# Redesigning a minibinder against PqqD

Our target was the pyrroloquinoline quinone biosynthesis protein PqqD from Streptomyces.

Target sequence: MNGAPARCWRLRRGVRLGHDPVRRTPVLLHPEGVLLLNETAAAILRVCQDTAGAAEIEDVLAERYDTVDTEEVEAFLAALAARHLLEPVTSAQTSAPGGAGPESGRHCGG

Starting minibinder: SNNYYYVVHEFGKDSYKRAESEKEALEVLKKIAKKKGLELSESYDYDDYSVRVFKDKDGNEKRYFIFPVPR

Predicted starting complex, target first:
């Protein structure tokens, strides 16, 4: 049955993206060290710097890849949340009704 | 008081050191390098972290990340 609330994600406080100039690869800096990232992981987490929903993440990935496996993306996000590197944001901000458009159920942001 | 402390982390190691400021973190790293006989090879400064690359006597690279962590 459908009806689960849309989940948004953001990097936890003290976790940030960086670059390893020696390997020329993206990394994740966090309070206990530096995690090496592959290109796909970095693309996902770059969206999560500003609180991101699944739709926003999938849209970014679809620009770069022919297929996007939403279950793999969600599993990746949950795995990072379990490591305390990423956090779910379950109370999505309600957009002000200043515009005429309806609020998207997958919209995240400040 | 401080809203941040600094981490000095050698890439690939399980442990790290803390410092109370960026200046102190760089001093900690200089002492580590002197004790281990490491020579600074490259320095990279980014907006909110830095990387220092050293070479040991055998020419092996060791790199250190220095970055603030909020309390």
């Amino acid at each position: 049955m459908n009806g689960a609330p849309a989940r948004c994600w953001r990097l936890r406080r003290g976790v940030r993206l960086g670059h390893d100039p020696v390997r020329r690869t993206p990394v994740l800096l966090h309070p206990e060290g530096v995690l090496l990232l592959n290109e796909t992981a970095a693309a996902i987490l770059r969206v999560c710097q500003d609180t991101a929903g699944a739709a926003e993440i999938e849209d970014v990935l679809a620009e770069r890849y022919d297929t996007v496996d939403t279950e793999e993306v969600e599993a990746f996000l949950a795995a990072l949340a379990a490591r305390h590197l990423l956090e779910p944001v379950t109370s999505a901000q309600t957009s002000a009704p200043g515009g005429a458009g309806p609020e998207s159920g997958r919209h995240c942001g400040g | 008081s401080n809203n941040y402390y600094y981490v000095v982390h050698e890439f690939g190691k399980d442990s790290y050191k803390r410092a109370e400021s960026e200046k102190e973190a760089l001093e900690v790293l200089k002492k580590i390098a002197k004790k281990k006989g490491l020579e600074l090879s490259e320095s990279y400064d980014y907006d909110d972290y830095s990387v220092r690359v050293f070479k040991d006597k055998d020419g092996n690279e060791k790199r250190y990340f220095i970055f603030p962590v909020p309390r």

Every structure and outcome here is a computed prediction, untested by experiment.

## 1. R63->F/P70->I/R71->H

Under R63->F/P70->I/R71->H, predicted binding was far worse than for the starting sequence, which remained our working design. The binder's R63, on its fifth strand, had formed a salt bridge with target D20, while P70 lay against target R13 and G14, and R71 grazed R13. The variant could not be placed reliably. Phenylalanine cannot make a salt bridge, but any of the replacements might have contributed.

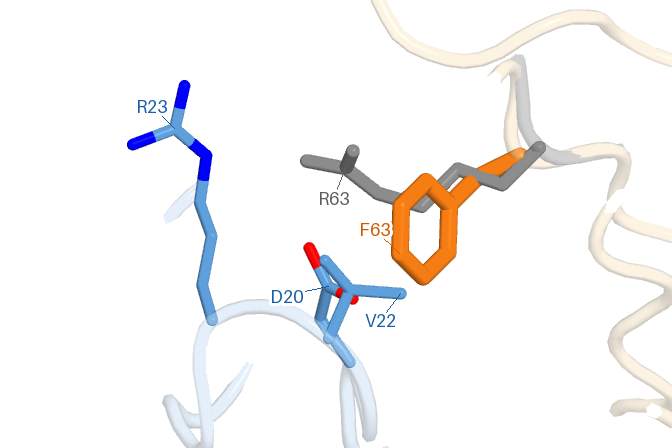
R63->F overlaid on the earlier pose, with the old side chain gray, the new one orange, and target D20, V22 and R23 blue. The close-ups each come from a single predicted structure, whose polar contacts are dashed; the text goes by what most predictions agree on, which may be fewer bonds.

## 2. Y46->W/D48->Y/Y49->K

The Y46->W/D48->Y/Y49->K replacements sharply reduced predicted affinity. In this binder loop, Y46 had only brushed target H19 and P21, but D48 had made a backbone hydrogen bond to target R16. Y49 had rested on target G18 and L29 and hydrogen-bonded to the backbone of H19. No dependable pose remained, perhaps partly because a flexible, charged lysine could not stand in for that ring.

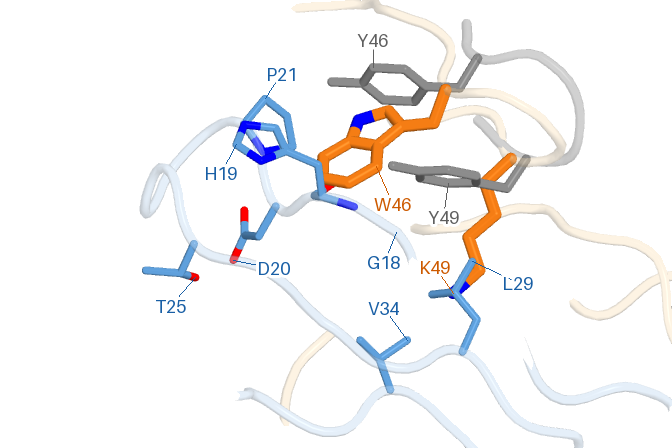
Y46->W/Y49->K overlaid on the earlier pose, near target G18, H19, P21 and L29.

## 3. V51->W

With V51->W in place, the binder was predicted to fall far short of the working design. V51, on the fourth strand, had sat against target P21, and with tryptophan the binding mode became uncertain. This was a lone replacement, and both side chains are hydrophobic, so the likeliest problem was bulk.

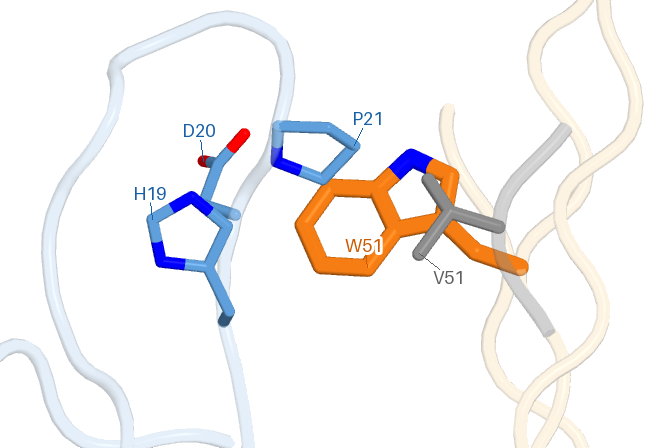
V51->W beside target H19, D20 and P21.

## 4. Y16->F/Y49->K/E61->R

The Y16->F/Y49->K/E61->R variant showed much poorer predicted binding. The binder's loop residue Y16 had leaned on target E32, and E61, on the fifth strand, had skimmed target V22. The new contacts could not be trusted. As in round 2, lysine had replaced the binder's Y49, which cast suspicion on that change without isolating it.

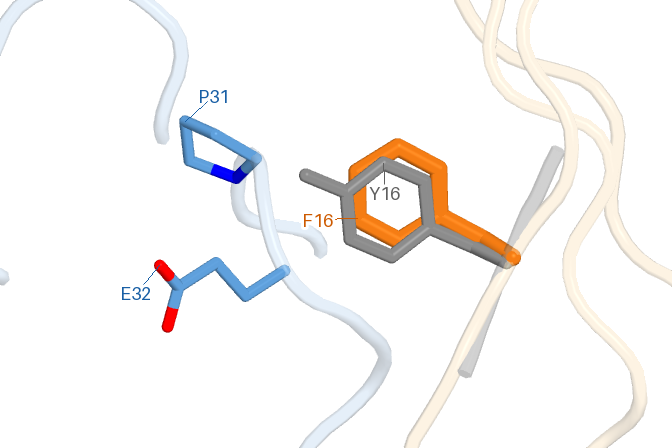
Y16->F overlaid on the earlier pose, beside target P31 and E32.

## 5. F65->H/P70->I/R71->Q

Under F65->H/P70->I/R71->Q, modelled binding was far worse. F65, on the binder's fifth strand, had covered target D20, L29 and V34, and the smaller, more polar histidine may have suited that largely greasy patch poorly. But the binder also lost its proline beside target R13 and G14, and no convincing complex emerged to separate those explanations.

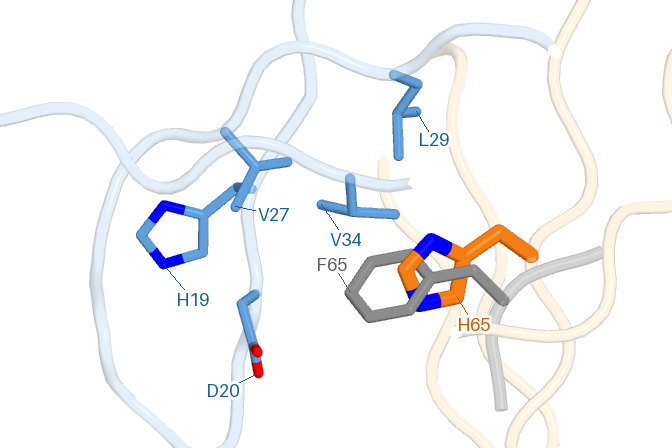
F65->H facing target D20, V27, L29 and V34.

## 6. Y44->M/R71->L

The Y44->M/R71->L replacements reduced predicted affinity. Y44, on the binder's third strand, had lain against target P21, whereas the terminal R71 had hardly reached target R13. Aromatic rings often sit well on proline, so losing the tyrosine was a plausible cause, although the variant's placement was too uncertain to tell.

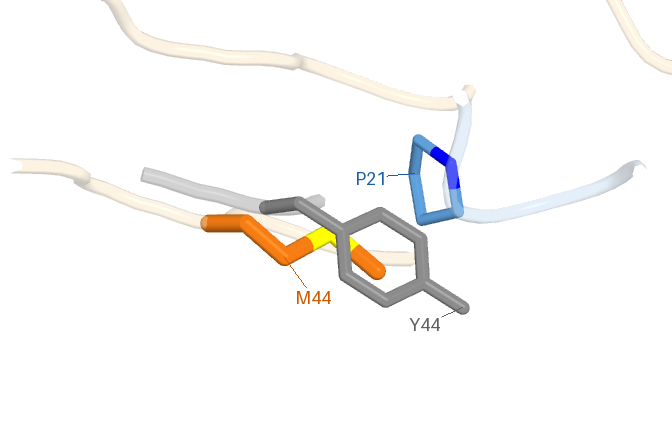
Y44->M beside target P21.

## 7. V28->I/F67->Y

With V28->I/F67->Y in place, the binder was predicted to outperform the working design. On the fifth strand, Y67 kept the phenylalanine's contacts with target L29 and H30, reached R16, and hydrogen-bonded to the backbone of H30 and G33. Binder position 28, in the helix, had no lasting target contact before or after. The added hydroxyl was the likelier explanation, though it was not tested alone. Both replacements were carried forward.

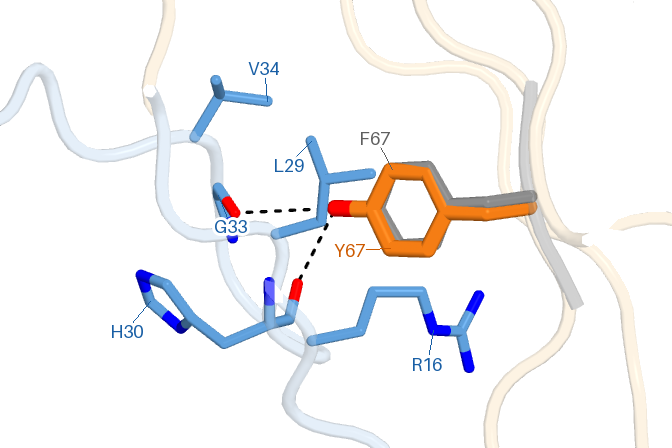
F67->Y among target R16, L29, H30 and G33.

## 8. D14->V

The D14->V variant showed poorer computed binding. Aspartate and valine alike only grazed target E32 from this binder loop, so the contacts did not explain the loss. The working design kept D14.

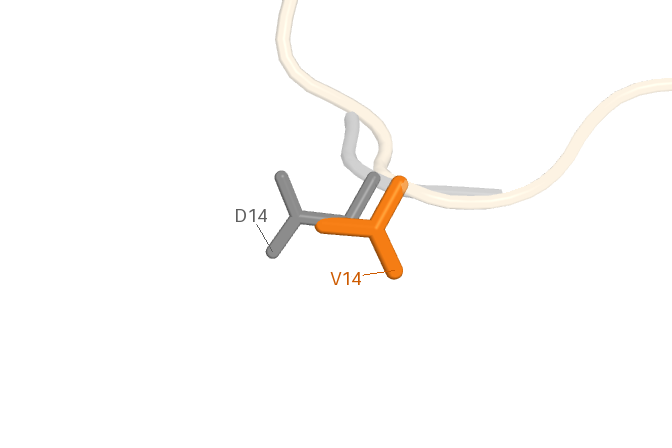
D14->V, with no target residue near enough to be drawn.

## 9. H9->N

Under H9->N, predicted binding was better. In the working design, H9 on the first strand had hydrogen-bonded to the backbone of target P31 and touched E32 and G33. Asparagine bonded to the backbone of target H30 instead and stayed against G33, while binder P68 lost its packing against target R16. The compact amide may have fitted this stretch of backbone better, and N9 joined the working design.

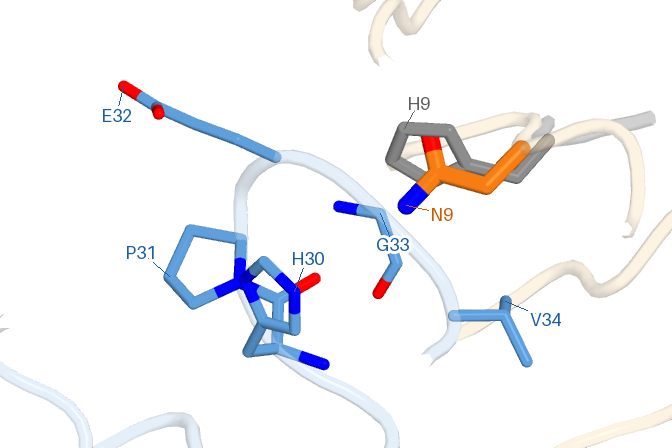
H9->N alongside target H30, P31, E32 and G33.

## 10. N9->P/S15->M/Y67->M

The N9->P/S15->M/Y67->M replacements greatly reduced predicted affinity. The binder's N9 and Y67 had both hydrogen-bonded to the backbone of target H30, while its loop residue S15 had merely brushed target E32. No reliable pose was found. Proline tends to disrupt strands and methionine lacks tyrosine's ring and hydroxyl, so either could have undone those bonds.

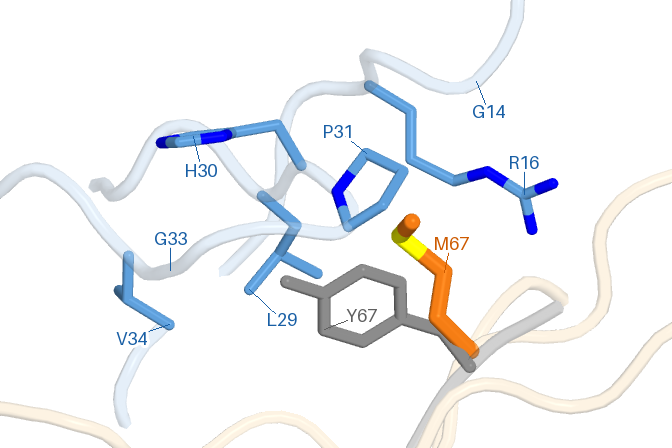
Y67->M near target R16, L29, H30 and G33.

## 11. N9->H/P70->Y

With N9->H/P70->Y in place, the binder was predicted to underperform the working design by a wide margin. It had no trustworthy pose, but notice that restoring H9 made this the round 7 design with only P70->Y added. That pointed to binder position 70, where a large ring apparently could not replace the compact, rigid proline against target R13 and G14.

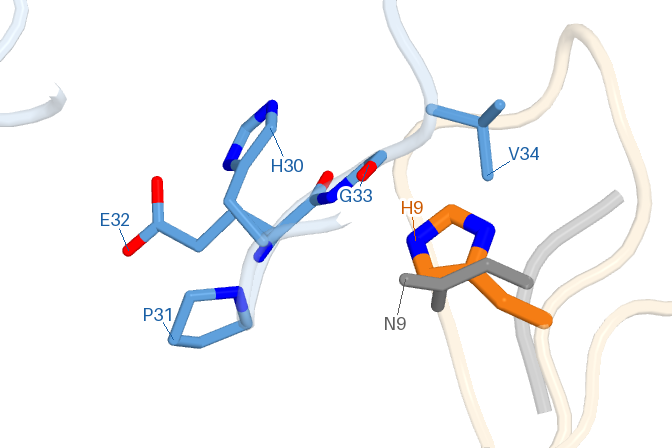
N9->H alongside target H30, P31, E32 and G33.

## 12. Y16->S

The Y16->S variant showed better predicted binding. The tyrosine in this binder loop had rested against target E32; serine kept that contact and added a hydrogen bond to the backbone of target P31. A small polar residue may have let the loop approach more closely. S16 was carried forward.

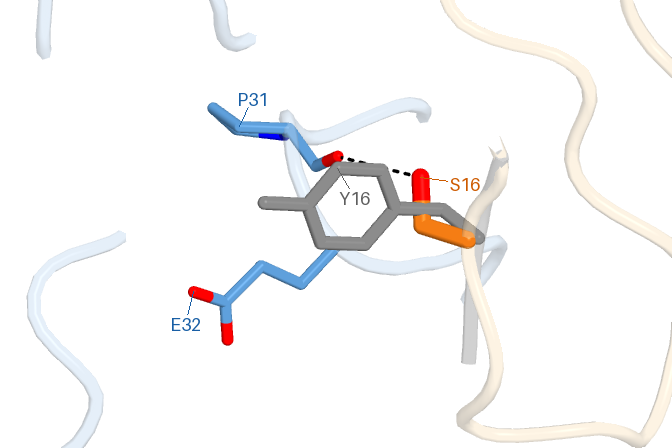
Y16->S beside target P31 and E32.

## 13. S16->R/F65->M

Under S16->R/F65->M, computed binding was far worse. The binder's new R16 gained a salt bridge with target E32 but lost serine's hydrogen bond to target P31. M65 still touched target L29 and V34 but no longer D20, and binder N9 lost its bond to target H30. The new charge pair apparently could not offset those losses, though neither replacement could be blamed alone.

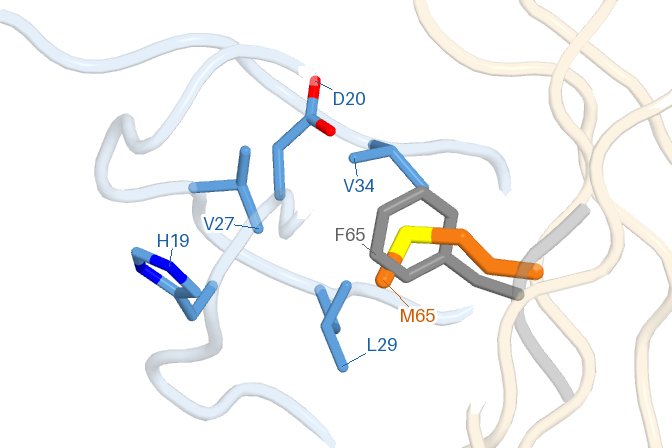
F65->M facing target D20, V27, L29 and V34.

## 14. Y4->M/V8->I/E61->P

The Y4->M/V8->I/E61->P replacements enhanced predicted affinity. On the binder's first strand, M4 just reached target R13, and position 8 still had no steady contact. P61 settled against target V22, which glutamate had only skimmed, and that nonpolar pairing may have helped. Meanwhile, binder S16 lost its contacts with target P31 and E32, and R63 stopped packing against target D20 but kept the salt bridge. The contacts thus explained the gain only partly. All three replacements entered the working design.

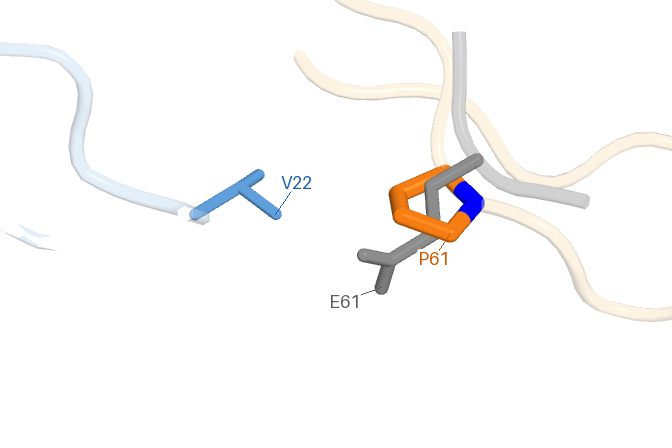
E61->P beside target V22.

## 15. D48->H/Y67->R/V69->Q

With D48->H/Y67->R/V69->Q in place, the binder was predicted to trail far behind the working design. R67 traded tyrosine's hydrogen bonds for bonds to the backbone of target G14 and L29, and brought a positive charge close to target R16. Q69 bonded to target G14 but lost valine's contact with P31. Binder positions 48 and 68 lost their backbone bonds to target R16, as did N9 its bond to target H30. Charge repulsion may have helped unsettle this network.

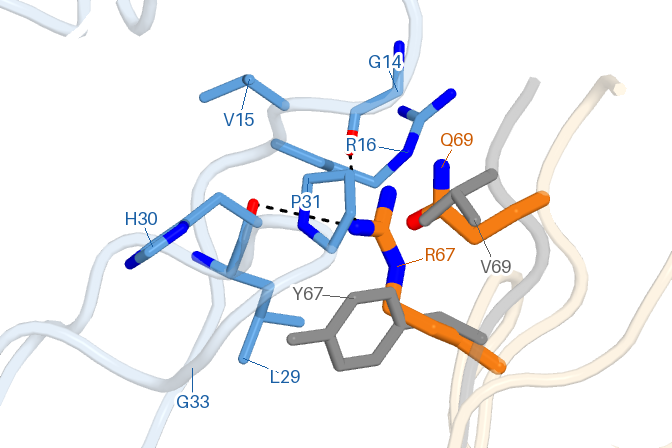
Y67->R/V69->Q near target G14, R16, L29, H30 and P31.

## 16. Y44->N/F65->Q/Y67->P

The Y44->N/F65->Q/Y67->P variant showed much poorer predicted binding. The binder lost the rings that had met target P21, L29, H30 and V34, and could no longer be positioned with confidence. Polar amides were probably weak substitutes on those mostly nonpolar surfaces, and proline may also have distorted the fifth strand.

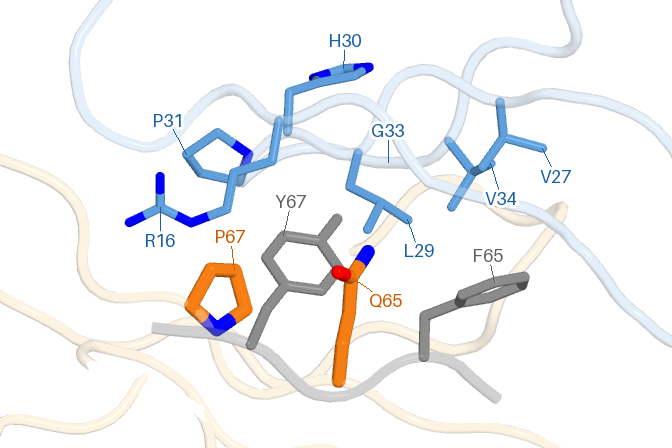
F65->Q/Y67->P near target R16, L29, H30 and V34.

## The final design and what the target favored

The best design came from round 14. It carried Y4->M/V8->I/H9->N/Y16->S/V28->I/E61->P/F67->Y and was predicted to bind far better than the start, with a confidently modelled interface.

Final minibinder: SNNMYYVINEFGKDSSKRAESEKEALEILKKIAKKKGLELSESYDYDDYSVRVFKDKDGNPKRYFIYPVPR

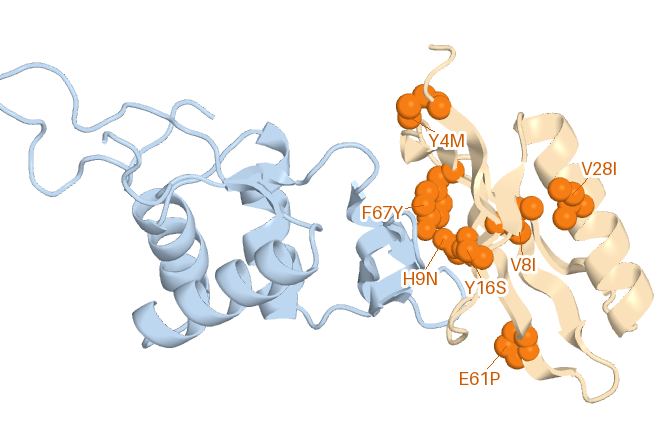
The final complex, with the target pale blue, the binder pale orange, and side chains that differ from the start as orange spheres.

So what did this target want? The predictions favored aromatic rings at binder positions 49, 65 and 67, gathered around target L29, together with hydrogen bonds to the target's backbone: Y49 to H19, N9 to H30, and Y67 to H30 and G33. Binder D48 and P68 added backbone bonds to target R16. Serine was preferred to tyrosine at binder position 16, although its contacts did not last.

Around that center, the favored design set Y44 and a small V51 against target P21, V53 and P61 against target V22, and F11 against target R23 and V34. Its positive R63 paired with target D20, and its compact V69 and P70 lay by target G14.

The predictions argued against bulky rings at binder positions 51 and 70, and against valine at 14. More tentatively, since these changes came in groups, they disfavored removing the central aromatic rings, placing positive charge beside target R16, and gaining a salt bridge at the expense of hydrogen bonds to the target's backbone.